Biochemist: The target is bacterial D,D-heptose 1,7-bisphosphate phosphatase: MEKAIFLDRDGIINKLVFNPKTNEYESPHEPKDLELIPNVLDSIKKLEDSGYYLFVVSNQPSFAKEKTTLEKIKEIHKKLQKQIKDYGINIKEYYYCYHHPEGVTSEYSCECDCRKPKPFFLNKAKDDYDLDLTKSWMIGDQDSDIECGNSVGVKTIMILNEHSGKKRGRSYPNCSVNNLLESVNLILNNKQ

The starting minibinder is: MTDEEIAEEAMRRVRELARAGGSVEELKRLDRELKEYMKEVELGPFELHQLYMVARRAIKAARR

A model of the two together, with the target as the first chain:
């Protein structure tokens, strides 16, 4: 069985973007707003080089909430994927949930089994890639990421992103660190 | 064929198996095969999500 790292996208790989209309830090809504966190690709590459399969698992409700268009959401993903591929990183799957309970369209405005903290995508990756979840990690910056990983026995790391603090405090991560490089060091230092 | 047409055909095949009384395991197998095909032809995560929604709904119905 293979071992995996499940990565949240926004606030872990790319920066959160301040929206003055909502007064909140959010995912990018336009391709020009996509900016990778400094040195993040080097950290992700170290995890791959150490024998981990890499997955991205992200809630992407911006279209359902009318904050952007499907075309822009697809363009943001293509821009991200190109930068990751150009760095020599092979992400096995990008699992995005496009639903939100408060969305506008009927297809995307319902409750969905794929939205974190529900663990559907972790279970799907396990089945599709023959993963040992007990040797796997989930890395995110919100309680929903930690709850998702914990629910299926994946080890969890909370990244204490300065802009997501309102979305933490009710989960029980295995570890908390300040950035992705610190999680890499924790994972690779044989602290089993 | 366009990316949308490929994705719609994949979703149609899952729906057809479900209507024919396909078992949970048969539906999971078809979902994996179509997903691998869609990655081979470089369809993105939005189209894969659409297939997954159709397959998940079919699997839930088959468990009843």
């Amino acid at each position: 069985m293979e071992k995996a790292i499940f990565l949240d996208r926004d606030g872990i790989i790319n920066k959160l973007v301040f929206n003055p209309k909502t007064n909140e830090y959010e995912s990018p809504h336009e391709p020009k707003d996509l900016e990778l966190i400094p040195n993040v690709l080097d950290s992700i590459k170290k995890l791959e080089d150490s024998g981990y399969y890499l997955f991205v698992v992200s809630n992407q409700p911006s279209f359902a909430k009318e904050k952007t268009t499907l075309e822009k959401i697809k363009e943001i993903h293509k821009k991200l994927q190109k930068q990751i591929k150009d760095y020599g990183i092979n992400i096995k799957e990008y699992y995005y949930c496009y639903h939100h309970p408060e969305g506008v369209t009927s297809e995307y405005s319902c409750e969905c089994d794929c939205r974190k903290p529900k663990p559907f995508f972790l279970n799907k990756a396990k089945d599709d890639y023959d993963l040992d979840l007990t040797k796997s990690w989930m890395i995110g910056d919100q309680d929903s990421d930690i709850e998702c990983g914990n629910s299926v026995g994946v080890k969890t790391i909370m990244i204490l992103n300065e802009h997501s603090g309102k979305k933490r405090g009710r989960s029980y991560p295995n570890c908390s660190v300040n950035n992705l490089l610190e999680s890499v060091n924790l994972i690779l230092n044989n602290k089993q | 064929m366009t990316d949308e047409e490929i994705a719609e055909e994949a979703m149609r095949r899952v729906r057809e198996l479900a209507r024919a009384g396909g078992s949970v395991e048969e539906l999971k197998r078809l979902d994996r095969e179509l997903k691998e095909y869609m990655k081979e032809v470089e369809l993105g995560p939005f189209e894969l999500h659409q297939l997954y929604m159709v397959a998940r709904r079919a699997i839930k119905a088959a468990r009843r």

Structural biologist: All structures and binding effects here are computed, and only experiments could confirm them.

Biochemist: I need a binder at least as good as the starting design. Does Y52F clear that bar?

Structural biologist: No, it is predicted to fall short. The binder's Tyr52, on helix 3, packs against target Cys114 and Phe120, whereas the variant has no reliable docking position. Only a hydroxyl is removed, and it makes no evident hydrogen bond, so the contacts don't explain the loss.

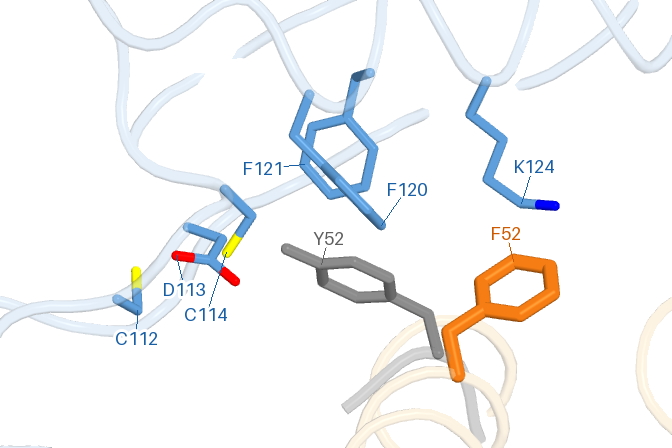
Y52F near target Cys114 and Phe120, with the old side chain gray, the new one orange and target residues blue. Dashes in these pictures mark polar contacts in a single prediction; the text goes by what most predictions agree on, which may be fewer bonds.

Biochemist: Can K35D/H49Q/Q50L out-bind the current lead, still the starting design?

Structural biologist: No, its predicted binding is weaker, and its placement uncertain. In the lead, Lys35 on helix 2 forms salt bridges with target Glu93 and Asp128. On helix 3, His49 rests on target Tyr98 and Gln50 hydrogen-bonds to target Tyr108. Aspartate might repel those acids, and leucine cannot make that hydrogen bond, but the effects are inseparable.

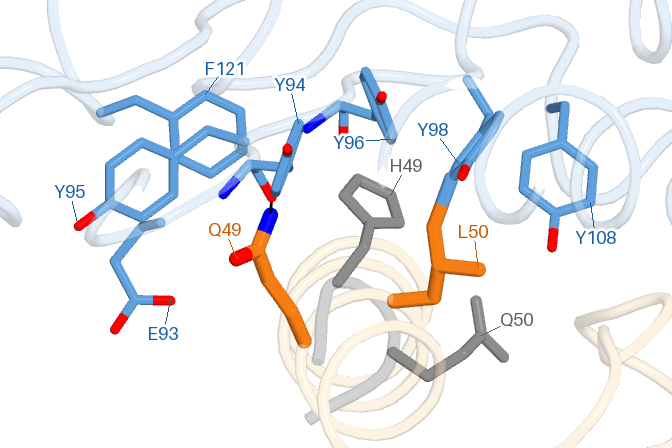
H49Q and Q50L near target Tyr98 and Tyr108.

Biochemist: Would swapping the current lead for F46Y/H49F/Y52M improve our hit?

Structural biologist: Yes, it is a predicted improvement and becomes the lead. On helix 3, Tyr46 keeps phenylalanine's packing against target Leu70, Lys74, Tyr98 and Tyr108 and its backbone hydrogen bond to Tyr98, adding a hydrogen bond to Tyr108. Phe49 reaches beyond Tyr98 to target Cys97, His99, Tyr108 and Cys114. Met52 keeps target Phe120 but trades Cys114 for Phe121 and Lys124. Broader nonpolar packing plausibly helps, though no mutation earns the credit alone.

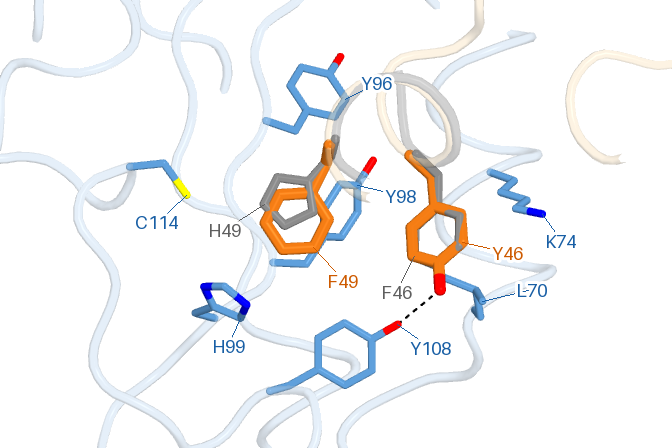
H49F and F46Y among target Leu70, Tyr98, His99 and Tyr108.

Biochemist: Would D31E outcompete the current lead for the target?

Structural biologist: No, it is expected to lose heavily, with no dependable binding arrangement. Asp31, on the binder's helix 2, has no persistent target contact in this lead, and glutamate keeps its charge, so the contacts offer no explanation.

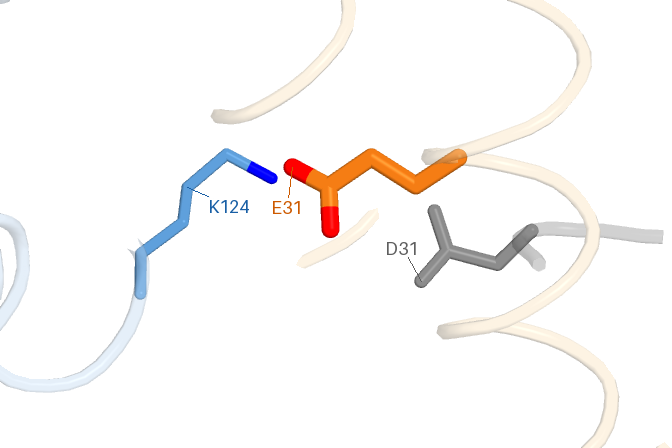
D31E beside target Lys124.

Biochemist: Would M38E/E47S/M52L be expected to raise or lower binding?

Structural biologist: Lower it sharply, most likely, and the model cannot place the variant with confidence. Serine cannot keep the salt bridge from binder Glu47 to target Lys74, and branched leucine may fit against target Phe120 and Phe121 less well than flexible methionine. Met38, on helix 2, makes no lasting target contact, although a charge there could disturb the binder itself.

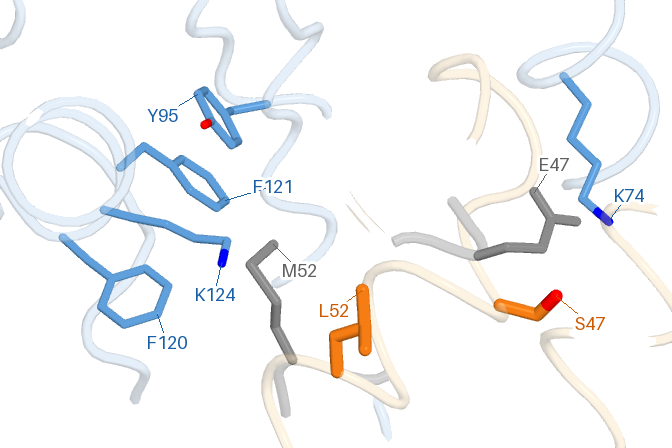
M52L and E47S, overlaid on the earlier design's pose, near target Lys74, Phe120 and Phe121.

Biochemist: Choose one label for E4D/E42T/R57Q: beneficial, detrimental or neutral.

Structural biologist: Strongly detrimental, by prediction, with no convincing complex. In the lead, Glu4 on helix 1 only grazes target Lys74, and Arg57 on helix 3 brushes target Cys110. The clearest casualty would be the salt bridge from Glu42, in a binder loop, to target Lys85, but that need not be the cause.

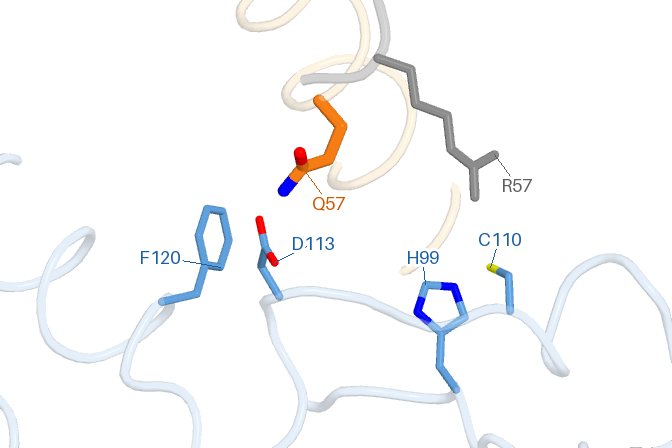
R57Q, overlaid on the earlier design's pose, near target Cys110 and Asp113.

Biochemist: Does R56N at least match the current lead?

Structural biologist: Yes, it far surpasses it in predicted binding and is carried forward. Arg56, on the binder's helix 3, packs against target Asp113 and Phe120 and forms a salt bridge with Asp113. Asn56 hydrogen-bonds to that aspartate instead and still touches Phe120. A compact polar side chain may fit with less loss of flexibility, though the contacts alone don't account for so large a gain.

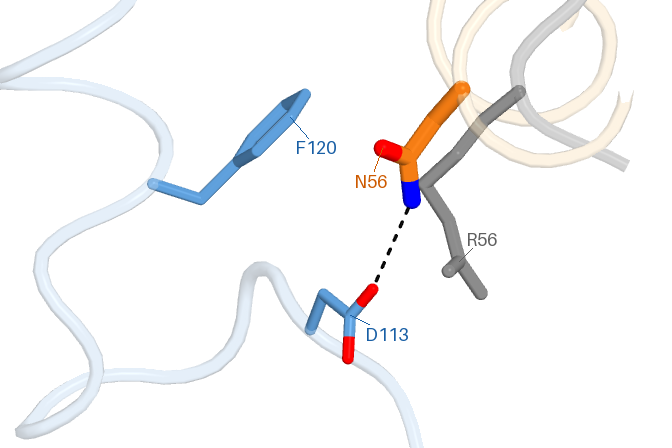
R56N beside target Asp113 and Phe120.

Biochemist: Can Y46D out-bind the current lead?

Structural biologist: No, it is predicted to fall far short, without a trustworthy bound structure. The binder's Tyr46 nestles among target Leu70, Lys74, Tyr98 and Tyr108. Aspartate probably leaves much of that space empty and puts a charge against largely nonpolar surfaces.

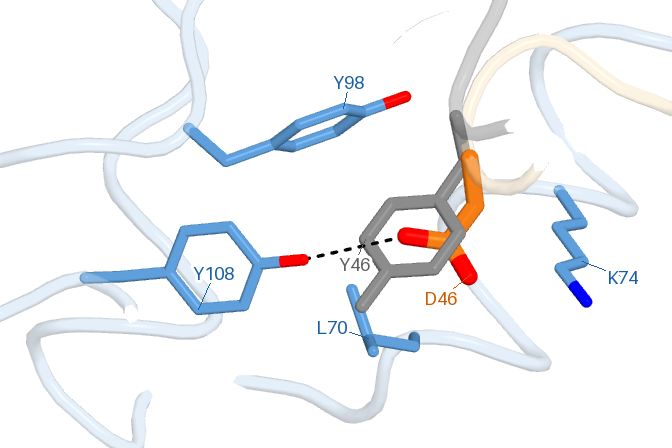
Y46D among target Leu70, Lys74, Tyr98 and Tyr108.

Biochemist: Would moving to R32Q/K35M/E47Q improve our hit?

Structural biologist: No, it is a large predicted setback, and how it would dock is unclear. Binder Arg32, on helix 2, pairs with target Asp128, Lys35 with target Glu93 and Asp128, and Glu47 with target Lys74. Neutral replacements cannot form these salt bridges, and losing them together may be too costly.

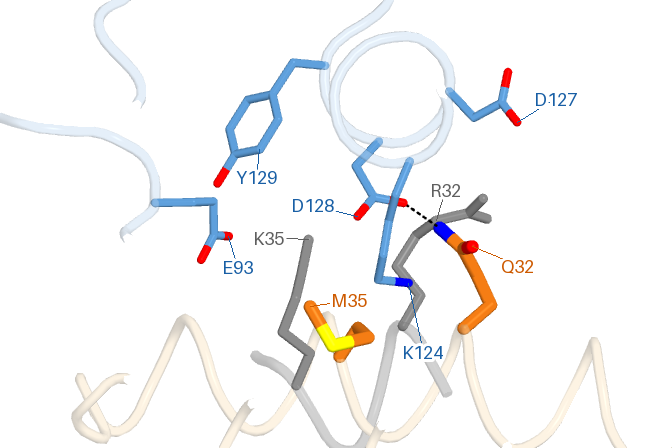
K35M and R32Q near target Glu93, Lys124 and Asp128.

Biochemist: Would K35L/Y46F/R64Q outcompete the current lead?

Structural biologist: Yes, the prediction says it would, so it takes over as lead. Leu35 gives up lysine's salt bridges and only skims target Lys124, but it also removes a positive charge close to that lysine, which may help. Phe46 keeps the ring packing and backbone hydrogen bond while losing the hydrogen bond to target Tyr108. Position 64, the binder's tail, has no stable contact either way, and Met52 slips off target Phe120. The source of the gain is unresolved, but Lys35's salt bridges appear dispensable here.

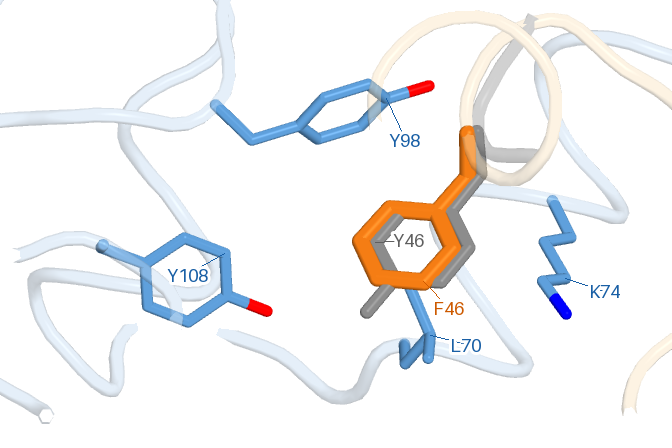
Y46F among target Leu70, Lys74, Tyr98 and Tyr108.

Biochemist: On this lead, would D31E raise or lower binding?

Structural biologist: Neither; predicted binding is about unchanged, so Asp31 stays. It now forms a salt bridge with target Lys124, and glutamate does likewise. The same mutation fared very badly in an earlier lead, so its effect seems to depend on the surrounding sequence.

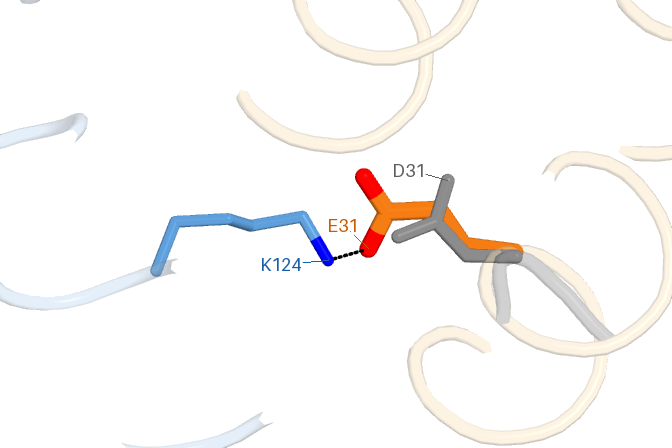
D31E next to target Lys124.

Biochemist: Which label fits K28F/L35M/F46Y: beneficial, detrimental or neutral?

Structural biologist: Detrimental, by a wide computed margin. Lys28, on the binder's helix 2, forms a salt bridge with target Asp127, while Phe28 finds no steady partner. Met35 packs against target Lys124, Tyr46 exchanges packing on target Tyr108 for a hydrogen bond, and Met52 regains target Phe120. Since earlier leads carry Tyr46, the lost salt bridge is a reasonable suspect, though not an isolated one.

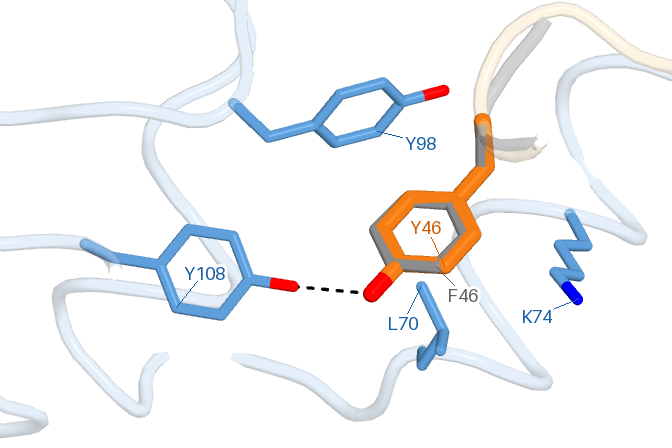
F46Y near target Leu70, Tyr98 and Tyr108.

Biochemist: Is N56H at least as good as the current lead?

Structural biologist: Yes, it is predicted to match it, but without a gain Asn56 stays. Histidine keeps the hydrogen bond to target Asp113 and the contact with target Phe120, and adds packing against Asp113. That fits a preference for a hydrogen-bonding side chain shorter than arginine.

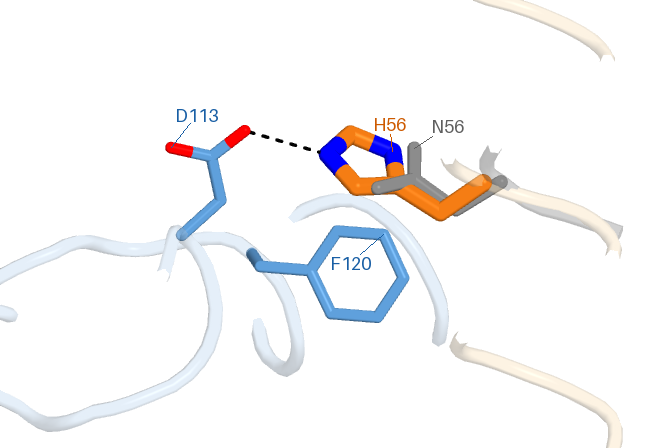
N56H beside target Asp113 and Phe120.

Biochemist: Can P45K/M52A/R57A out-bind the current lead?

Structural biologist: No, it trails badly in the prediction and has no well-defined placement. Pro45, near the start of the binder's helix 3, sits against target His77, Tyr94 and Tyr96, where a flexible, charged lysine may fit poorly. Alanine is probably too small to replace Met52 against target Tyr95, Phe121 and Lys124. Arg57 has no regular contact to lose.

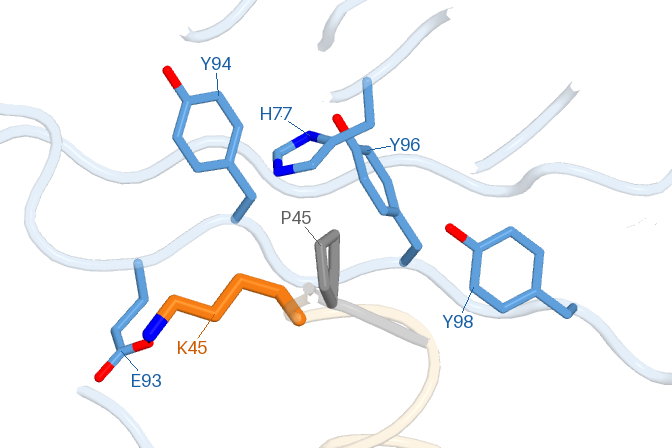
P45K near target His77, Tyr94 and Tyr96.

Biochemist: Would swapping in F49H/M52Y/R57E be an improvement?

Structural biologist: No, it is a predicted setback. His49 touches only target Tyr98, surrendering phenylalanine's contacts with Cys97, His99, Tyr108 and Cys114. Glu57 brings a negative charge near target Asp113. Either could outweigh any benefit from Tyr52, which keeps methionine's contacts and adds target Phe120.

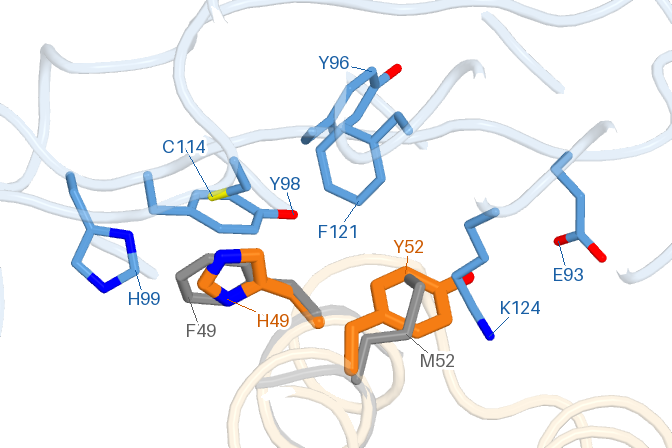
F49H and M52Y near target Tyr98, His99, Cys114 and Phe121.

Biochemist: Would E36N/K39R/P45R outcompete the current lead?

Structural biologist: No, it is expected to lose by a long way, with no credible docked structure. Lys39, on the binder's helix 2, forms a salt bridge with target Glu93 and a hydrogen bond with target Tyr129; arginine keeps the charge but changes the geometry. Glu36 has no consistent contact. Again a long, basic residue replaces Pro45, which suggests, without proving, that the proline matters.

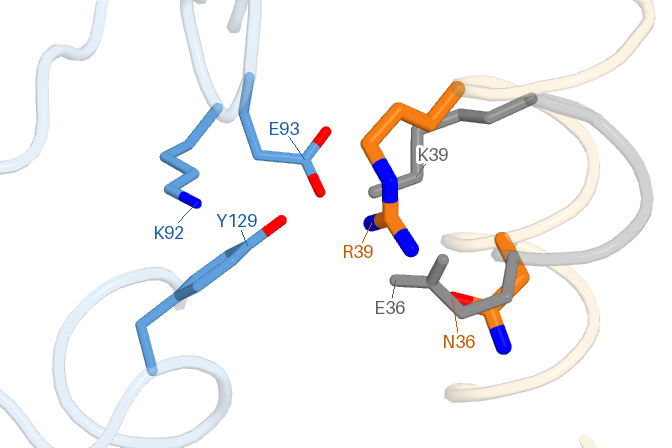
K39R and E36N, overlaid on the earlier design's pose, near target Glu93 and Tyr129.

Biochemist: Would R32Y/E36W/F46W raise or lower binding?

Structural biologist: Lower it greatly, according to the model, which cannot settle on a bound position. Tyrosine forfeits Arg32's salt bridge to target Asp128, and tryptophan may be too bulky for Phe46's place between target Leu70 and Tyr98. Trp36 adds a large hydrophobic group where the lead has no firm target contact.

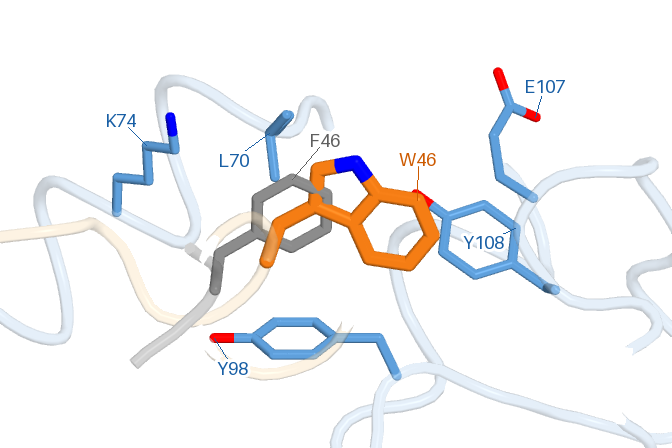
F46W, overlaid on the earlier design's pose, near target Leu70, Tyr98 and Tyr108.

Biochemist: Is F46I beneficial, detrimental or neutral?

Structural biologist: Detrimental, by prediction. Ile46 still packs against target Leu70 and Tyr98, but loses Lys74, Tyr108 and the backbone hydrogen bond to Tyr98. Neighboring Pro45 also loses target Tyr94. Hydrophobicity alone seems insufficient; a flat ring apparently fills this site better.

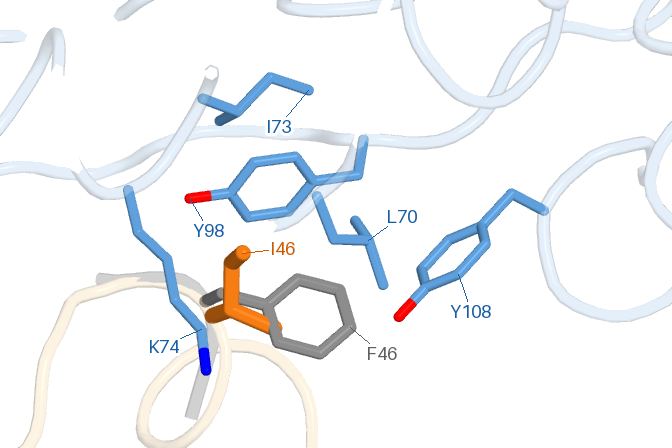
F46I among target Leu70, Lys74, Tyr98 and Tyr108.

Biochemist: Which design comes out best overall?

Structural biologist: The one carrying K35L/H49F/Y52M/R56N/R64Q. It has a confidently modelled interface and far better predicted binding than the start.

Its sequence is: MTDEEIAEEAMRRVRELARAGGSVEELKRLDRELLEYMKEVELGPFELFQLMMVANRAIKAARQ

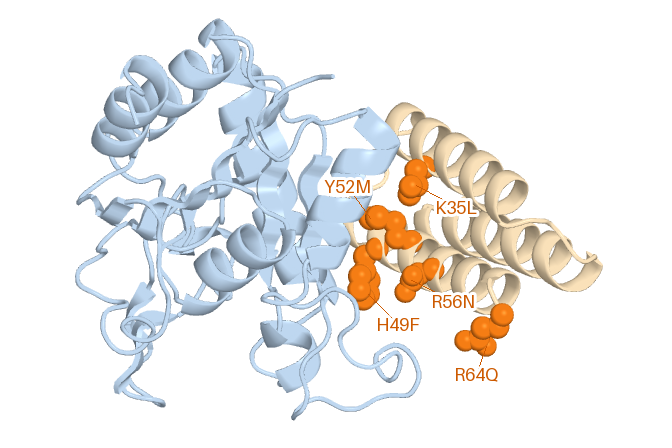
The final complex, with the target pale blue, the binder pale orange and side chains that differ from the start as orange spheres.

Biochemist: What does this target want from a binder?

Structural biologist: The predictions favor close packing along helix 3: Pro45 against target His77, Tyr94 and Tyr96; phenylalanine or tyrosine at 46 between target Leu70 and Tyr98; Phe49 across target Tyr98, His99 and Cys114; Met52 against target Tyr95 and Phe121; and Met53 against target His99, Cys114 and Phe120. At 56 they favor asparagine or histidine over arginine, hydrogen-bonding to target Asp113.

Around that core, the favored design matches charges: binder Lys28, Arg32, Lys39 and Lys60 meet target Asp127, Asp128, Glu93 and Asp113, while binder Asp31 and Glu47 meet target Lys124 and Lys74. Position 35 need not be charged.

The clearest things to avoid are aspartate or isoleucine at 46. The predictions also discourage replacing Pro45, shrinking 52, removing several salt bridges at once or placing an acid near target Asp113, though those warnings come from combined mutations and are less certain.